Engineer: A phenylalanine on one of the target's helices sits amid the binding site. The target is a bacterial HTH luxR-type domain-containing protein, and the binder is a nanobody, numbered sequentially along its chain.

Target: MSIQTSQNFELGFAQTYPNFTKNLVDTCDELSFQEIKICMCIKLSYSNVQIEKQLNISASTLSNMRSSIRKKMGLSRSQNLTTTILKI

Starting nanobody: DVQLVESGGGLVQPGGSLRLSCAYSGSSSSIKKVDWYRQAPGKERELVAGISRSSRTGADSTNYADSVKGRFTISRDSAKNTVYLQMNSLKPEDTAVYYCNAIALSSSLVSNYWGQGTQVTVSS

Computed backbone of the complex, before any changes:
């Protein structure tokens, strides 16, 4: 038995940005599912507080996951994660 | 839908080896990434190793947690629809339930699937 209650966000996102997730995964194939959801939230211009609520995570957990995403995407200290995500 | 079934867990002495299997079925051609996670009692679930395939190039890439580098190897046998985790030089700290996780991308929709878990116990 699978849990189906978590698909509404992904479905709504896909209607708005039908190519984003494929392009993201093609750019960075190491992202976890939660990290992909964070990138989707950033594409939607969610604030950090809104991301915390959407994923039900703490601010410190979000900070760690943002750092993980940056590392997996190969971003330097001068590169902005939000700017990078918005270009996808 | 994708279905994941883990196997290969068990009891082993320190320094021993185990090979975990994650067999996947269903709409498995949409799978982009398969990861192994583990969770010890009282601890958070953590990534152990992952294998992903670029849809552009078809090349696989692997990644490992620092704590398992050099000891664990993740691999894929696409003909058998199975991902393996070879665990060598096992330590008591490796004791945990190991979970297989798959990310599938079908059209524009990303989906997440978990197996049931398999217990690994490393005890002297």

How do they meet?

Analyst: These structures and outcomes come from prediction, not measurement, and real binding may differ. That residue is the target's Phe33, touched by the binder's Ile103, Val110 and Asn112 in CDR3. The same loop reaches target Leu11, Pro18 and Thr21, while CDR1 and CDR2 meet the stretch from Val25 to Leu31. Each mutant is compared with the baseline, the best design so far.

Engineer: Is Asn112Pro expected to enhance or reduce affinity?

Analyst: Expected to reduce it. Proline still rests on target Phe33, and hydrogen bonds appear elsewhere, so the contacts don't explain the drop.

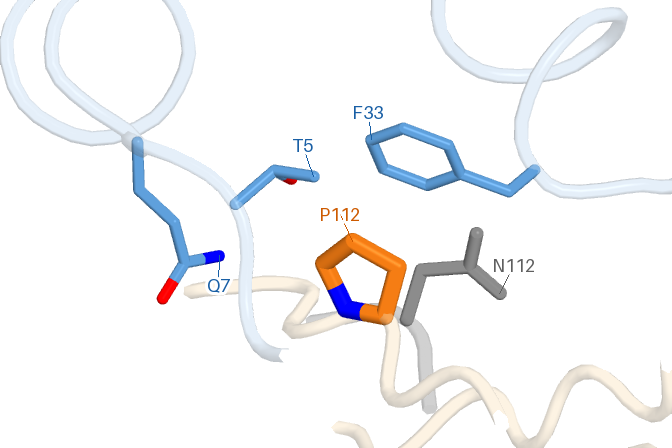
Asn112Pro near target Thr5, Gln7 and Phe33, with the old side chain gray, the new one orange and target residues blue. The close-ups each come from a single predicted structure, whose polar contacts are dashed; a bond that most other predictions lack is treated as absent in the text.

Engineer: With Asn112Leu, is binding tightened or loosened?

Analyst: Loosened, by the look of the prediction. Leucine also keeps the contact with target Phe33. Perhaps this position suits a polar side chain, despite its aromatic neighbor.

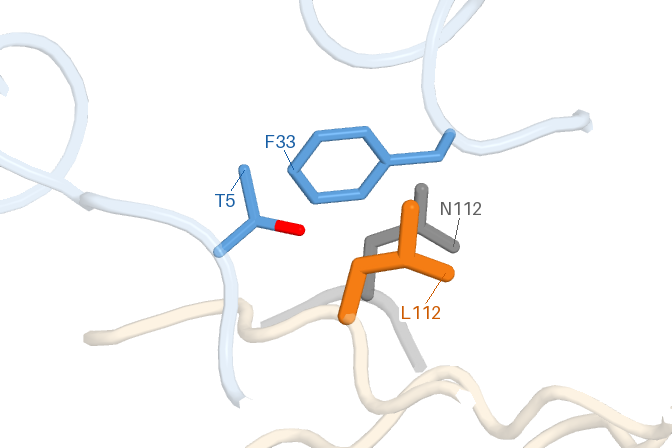
Asn112Leu beside target Thr5 and Phe33.

Engineer: Would the binder do better or worse after Val110Arg?

Analyst: Far worse in the model, which finds no reliable pose. Valine nestles against target Thr21, Phe33 and Ile36, a largely nonpolar patch that probably cannot accommodate a long, charged side chain.

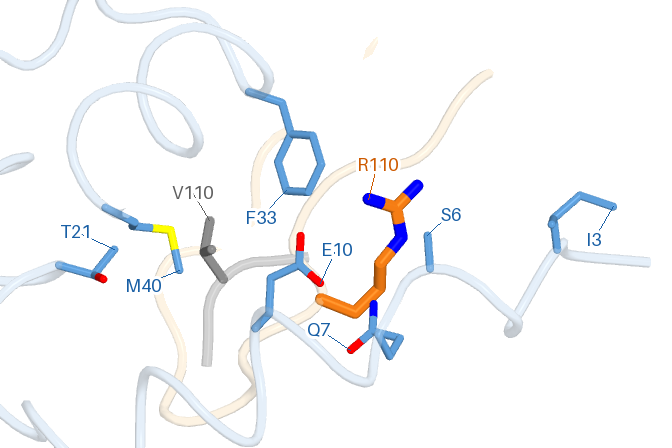
Val110Arg laid onto the earlier pose, near target Thr21, Phe33 and Met40.

Engineer: Do Lys32Ser, Val34Met, Leu105Phe and Ser106Asn together improve binding?

Analyst: Yes, predicted binding goes up, and this becomes the baseline. In CDR3, Phe105 keeps leucine's contacts with target Thr21 and Lys22 and adds Val25, which the binder's shortened residue 32 in CDR1 now only grazes. Positions 34 and 106 make no lasting contact. The broader ring plausibly helps, but the four mutations share the credit.

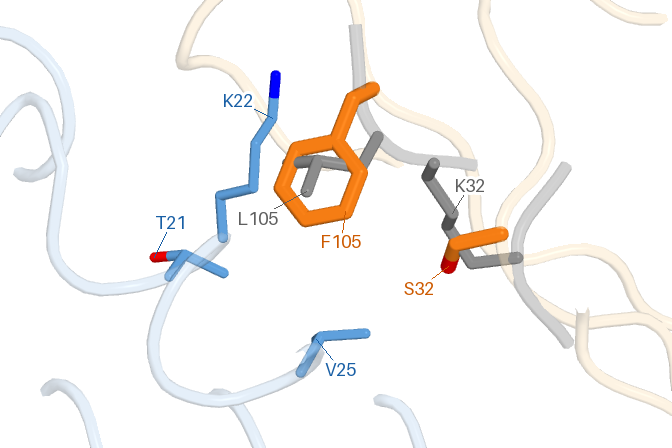
Leu105Phe and Lys32Ser by target Thr21, Lys22 and Val25.

Engineer: Could Ser55Arg, Phe105Ser, Leu109Tyr and Tyr113Ser cost the binder some grip?

Analyst: Yes, the modelled grip loosens greatly, leaving no trustworthy pose. In the baseline, Ser55 hydrogen-bonds to target Asp26, Phe105 covers its helical patch, Leu109 lies against Glu10 and Leu11, and Tyr113 touches Gln4. With all four disturbed, blame can't be assigned.

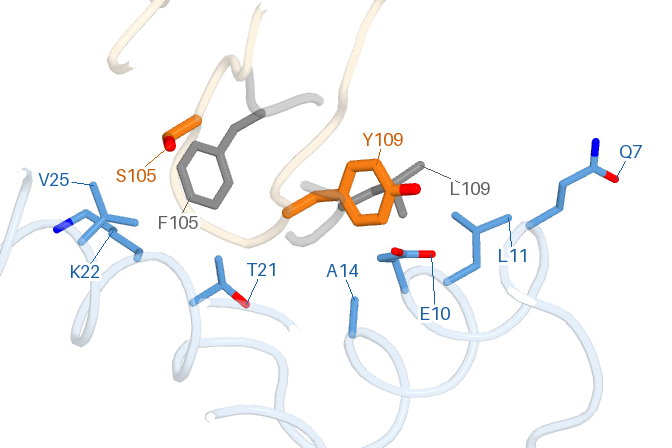
Leu109Tyr and Phe105Ser near target Glu10, Leu11, Thr21 and Val25.

Engineer: Up, down or flat: binding after Ser111Leu?

Analyst: Flat, as predicted, so the baseline stays. Serine's hydrogen bond to target Gln7 gives way to glancing contacts with Gln4, Ser6 and Phe33. A new backbone hydrogen bond between binder Asn112 and target Thr5 may compensate.

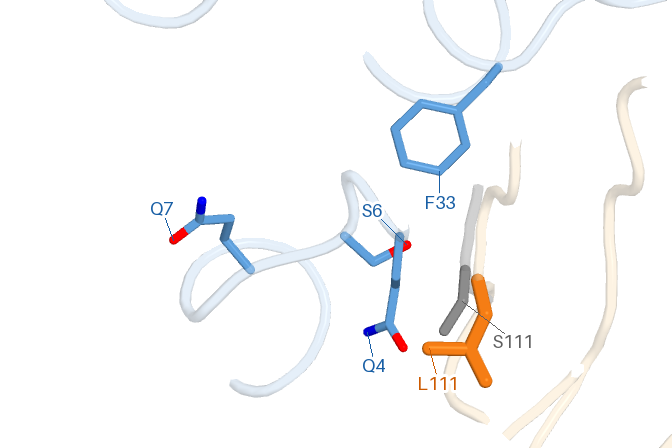
Ser111Leu among target Gln4, Ser6, Gln7 and Phe33.

Engineer: Should Phe105Met enhance or reduce affinity?

Analyst: It is expected to reduce it. Methionine keeps target Thr21 and Lys22 but misses Val25, as the original leucine does. This lone mutation suggests that the ring's breadth matters beyond simple hydrophobicity.

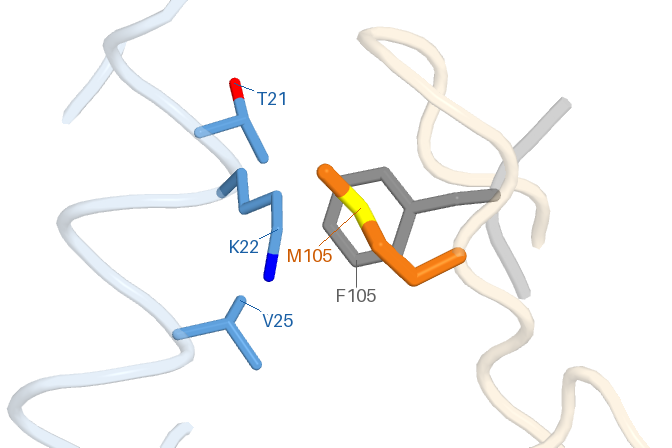
Phe105Met against target Thr21, Lys22 and Val25.

Engineer: Does Ser30Tyr tighten or loosen binding?

Analyst: It tightens it in the prediction, and joins the baseline. Neither residue at this CDR1 position touches the target consistently, and a backbone hydrogen bond from binder Trp114 to target Ile3 disappears. The contacts leave the gain unexplained.

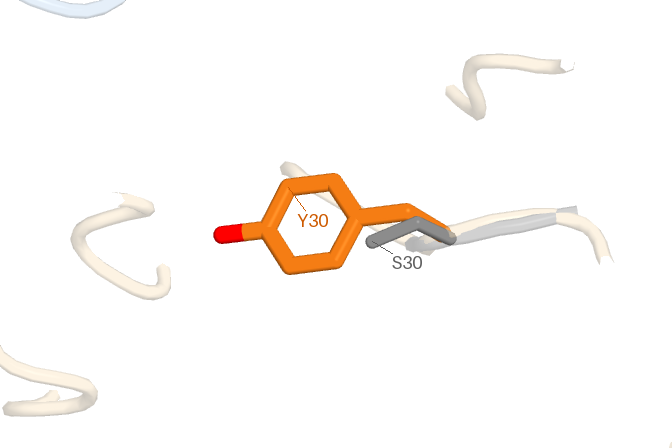
Ser30Tyr, with no target residue close enough to be drawn.

Engineer: Better or worse after Phe105Glu, Ser108Pro, Val110Thr and Ser111Glu?

Analyst: Much worse, with no dependable pose predicted. Charge replaces the ring at 105, and a hydroxyl enters where Val110 meets target Thr21, Phe33 and Met40. Proline also removes the hydroxyl of Ser108, a residue that hydrogen-bonds to the target's Pro18 backbone. Any of these could hurt.

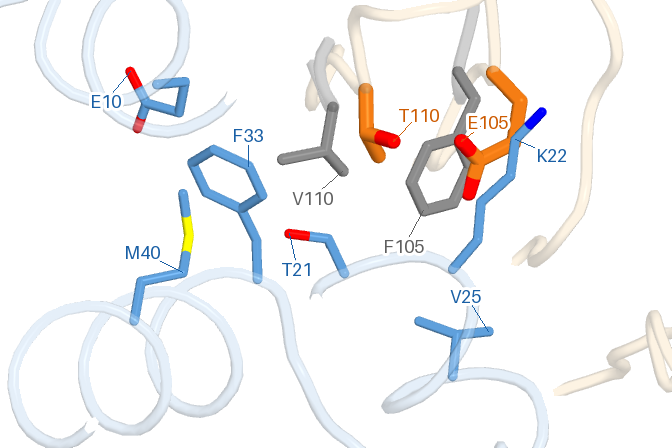
Val110Thr and Phe105Glu laid onto the earlier pose, near target Thr21, Val25, Phe33 and Met40.

Engineer: Do Phe105Tyr, Ser108Asn, Leu109Phe and Ser111Tyr improve binding?

Analyst: No, predicted binding is far worse, and the pose is uncertain. All four enlarge CDR3 side chains, including those against target Leu11, Pro18 and Val25. Crowding is plausible, but tyrosine at 105 can't be judged separately.

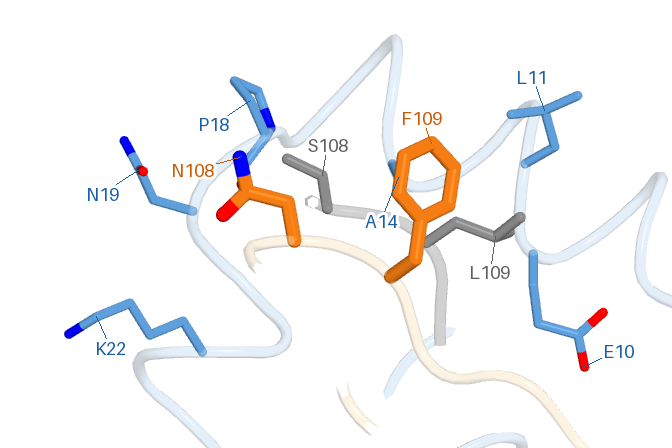
Ser108Asn and Leu109Phe near target Glu10, Leu11 and Pro18.

Engineer: Could Ile103Val weaken the grip?

Analyst: Yes, sharply, according to the model. Isoleucine spans target Ser32, Phe33 and Ile36, whereas valine, one carbon smaller, reaches only Phe33. Binder Phe105 and Ser107 also lose hold of target Lys22, suggesting that isoleucine helps seat the whole loop.

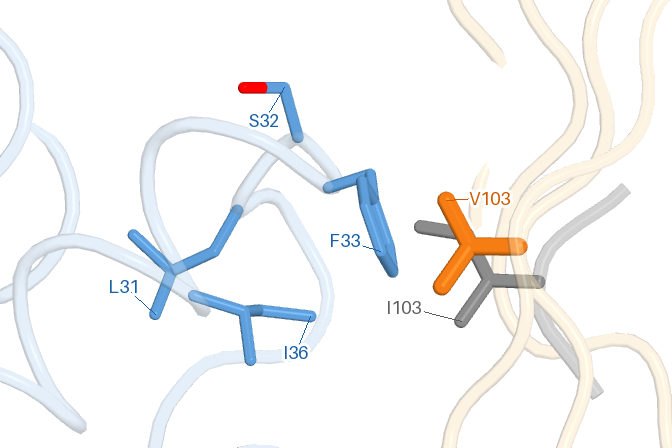
Ile103Val beside target Ser32, Phe33 and Ile36.

Engineer: Up, down or flat with Ser32Thr, Phe105Val, Ser108Asp and Ser111Leu?

Analyst: Far down, in the prediction. Binder Thr32 and Val105 both meet target Val25, but position 105 gives up Thr21 and Lys22. Asp108 touches target Pro18 without serine's hydrogen bond, and Leu111 only brushes Gln7. Touching Val25 apparently can't offset the combined losses.

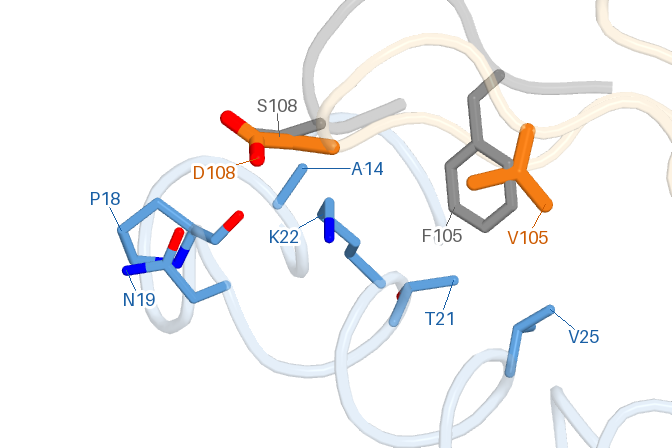
Ser108Asp and Phe105Val near target Pro18, Thr21, Lys22 and Val25.

Engineer: Are Ile103Val, Ser107Asn, Ser108Pro and Asn112Asp expected to enhance or reduce affinity?

Analyst: To reduce it greatly. Asp112 gains a hydrogen bond to target Thr5, but positions 107 and 108 lose theirs to Lys22 and Pro18. Val103 again misses target Ser32 and Ile36, and that mutation is costly even alone.

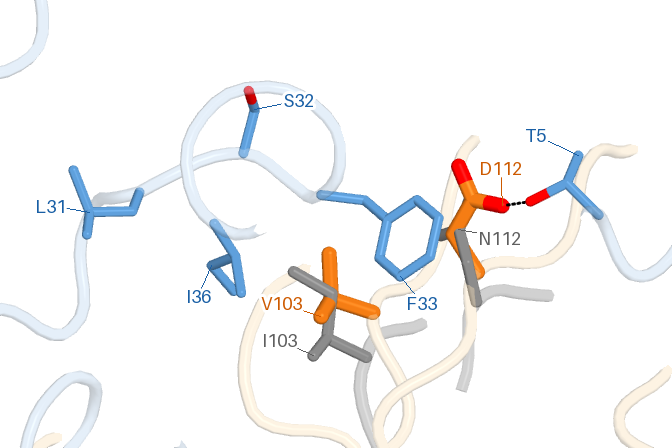
Ile103Val and Asn112Asp near target Thr5, Ser32, Phe33 and Ile36.

Engineer: With Ser52Asn, Ser55Pro, Ser107Val and Ser108Lys, is binding tightened or loosened?

Analyst: Greatly loosened, as modelled. Asn52 gains a hydrogen bond to the target's Asp29 backbone, and Lys108 trades the one to Pro18 for one to Asn19. However, Pro55 loses the bond to Asp26, and Val107 lets go of Lys22. The serines probably fit these polar edges better as a set.

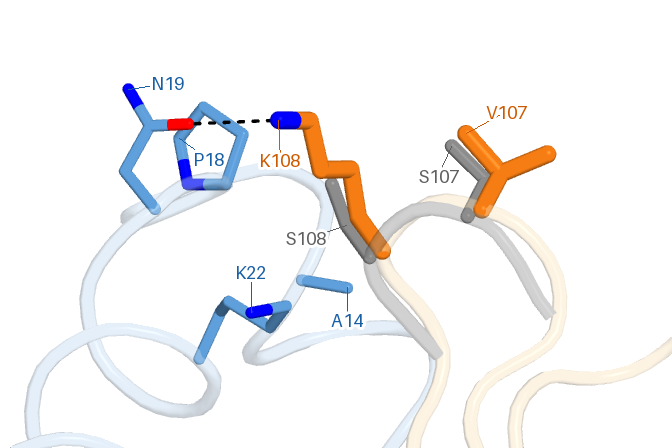
Ser108Lys and Ser107Val near target Pro18, Asn19 and Lys22.

Engineer: Better or worse after Tyr30Ser, Ser32Phe, Ile103Val and Ser108Gly?

Analyst: Predicted to be far worse. Binder Phe32 settles on target Val25 while Phe105 loses it, so the rings may compete. Gly108 only skims target Ala14 and Pro18. The mutant also undoes the favorable Tyr30 and carries the shortened Val103.

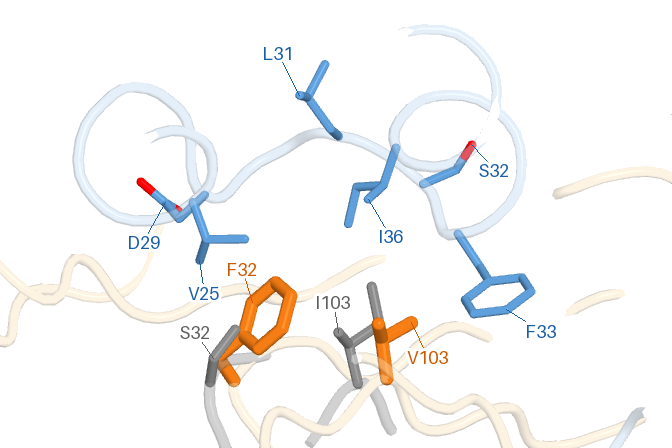
Ile103Val and Ser32Phe near target Val25, Phe33 and Ile36.

Engineer: Do Ser32Tyr, Ser52Asn, Ile103Ser and Ser107Gly make it bind better?

Analyst: No, computed binding falls steeply. Binder Tyr32 leans on target Val25 and Asn52 stays against Asp29, but Ser103 and Gly107 lose steady contact. Serine is presumably too small and polar to cover target Phe33 and Ile36, though it isn't tested alone.

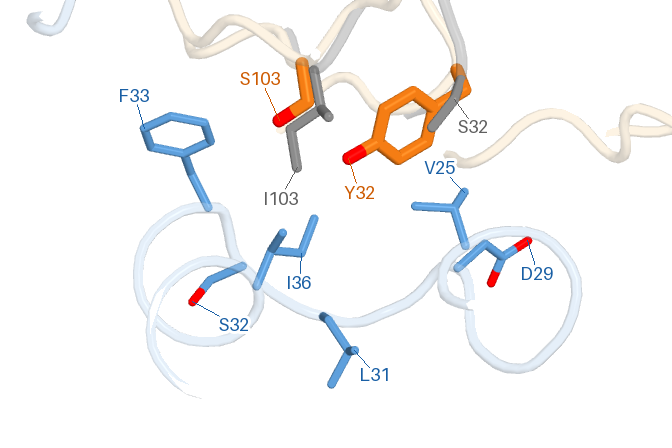
Ile103Ser and Ser32Tyr near target Val25, Phe33 and Ile36.

Engineer: Could Phe105Thr cost some grip?

Analyst: Yes, a great deal in the prediction. Threonine loses target Lys22 and merely grazes Thr21 and Val25, and binder Ser107 loses its backbone hydrogen bond to Lys22. A short, polar side chain seems unable to span this helix face.

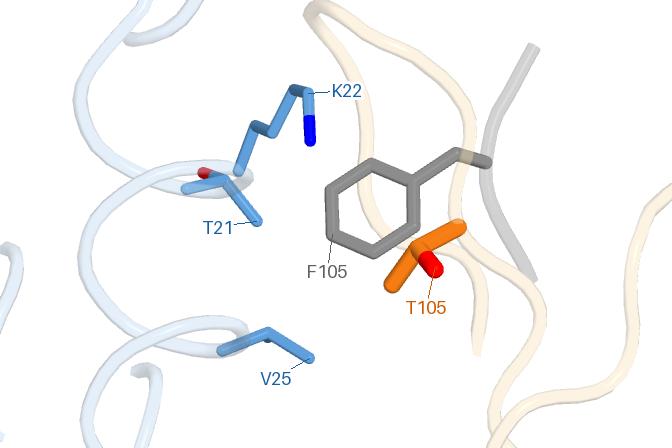
Phe105Thr by target Thr21, Lys22 and Val25.

Engineer: Which design comes out best overall?

Analyst: The one carrying Ser30Tyr, Lys32Ser, Val34Met, Leu105Phe and Ser106Asn. It is predicted to bind far better than the start, with a confidently modelled interface.

Final nanobody: DVQLVESGGGLVQPGGSLRLSCAYSGSSSYISKMDWYRQAPGKERELVAGISRSSRTGADSTNYADSVKGRFTISRDSAKNTVYLQMNSLKPEDTAVYYCNAIAFNSSLVSNYWGQGTQVTVSS

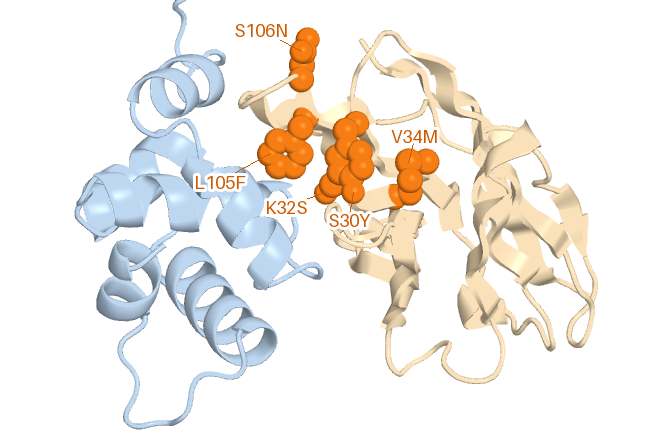
The final complex, with the target pale blue, the binder pale orange and side chains that differ from the start as orange spheres.

Engineer: So what does this target want from a binder?

Analyst: The predictions favor closely fitted nonpolar side chains in CDR3: isoleucine at 103 across target Ser32, Phe33 and Ile36, phenylalanine at 105 across Thr21, Lys22 and Val25, and valine at 110 against Thr21, Phe33 and Met40. Asparagine is preferred at 112, and tyrosine at 30, for reasons the contacts don't reveal.

Around that core, the best design keeps Leu109 against target Glu10 and Leu11, and serines at 55, 107 and 108 hydrogen-bonding to Asp26, Lys22 and Pro18. These change only in groups, so their individual importance is less certain. Position 111 tolerates leucine. The predictions argue against shrinking 103 or 105, putting arginine at 110, or giving up core packing for new contacts at the edges.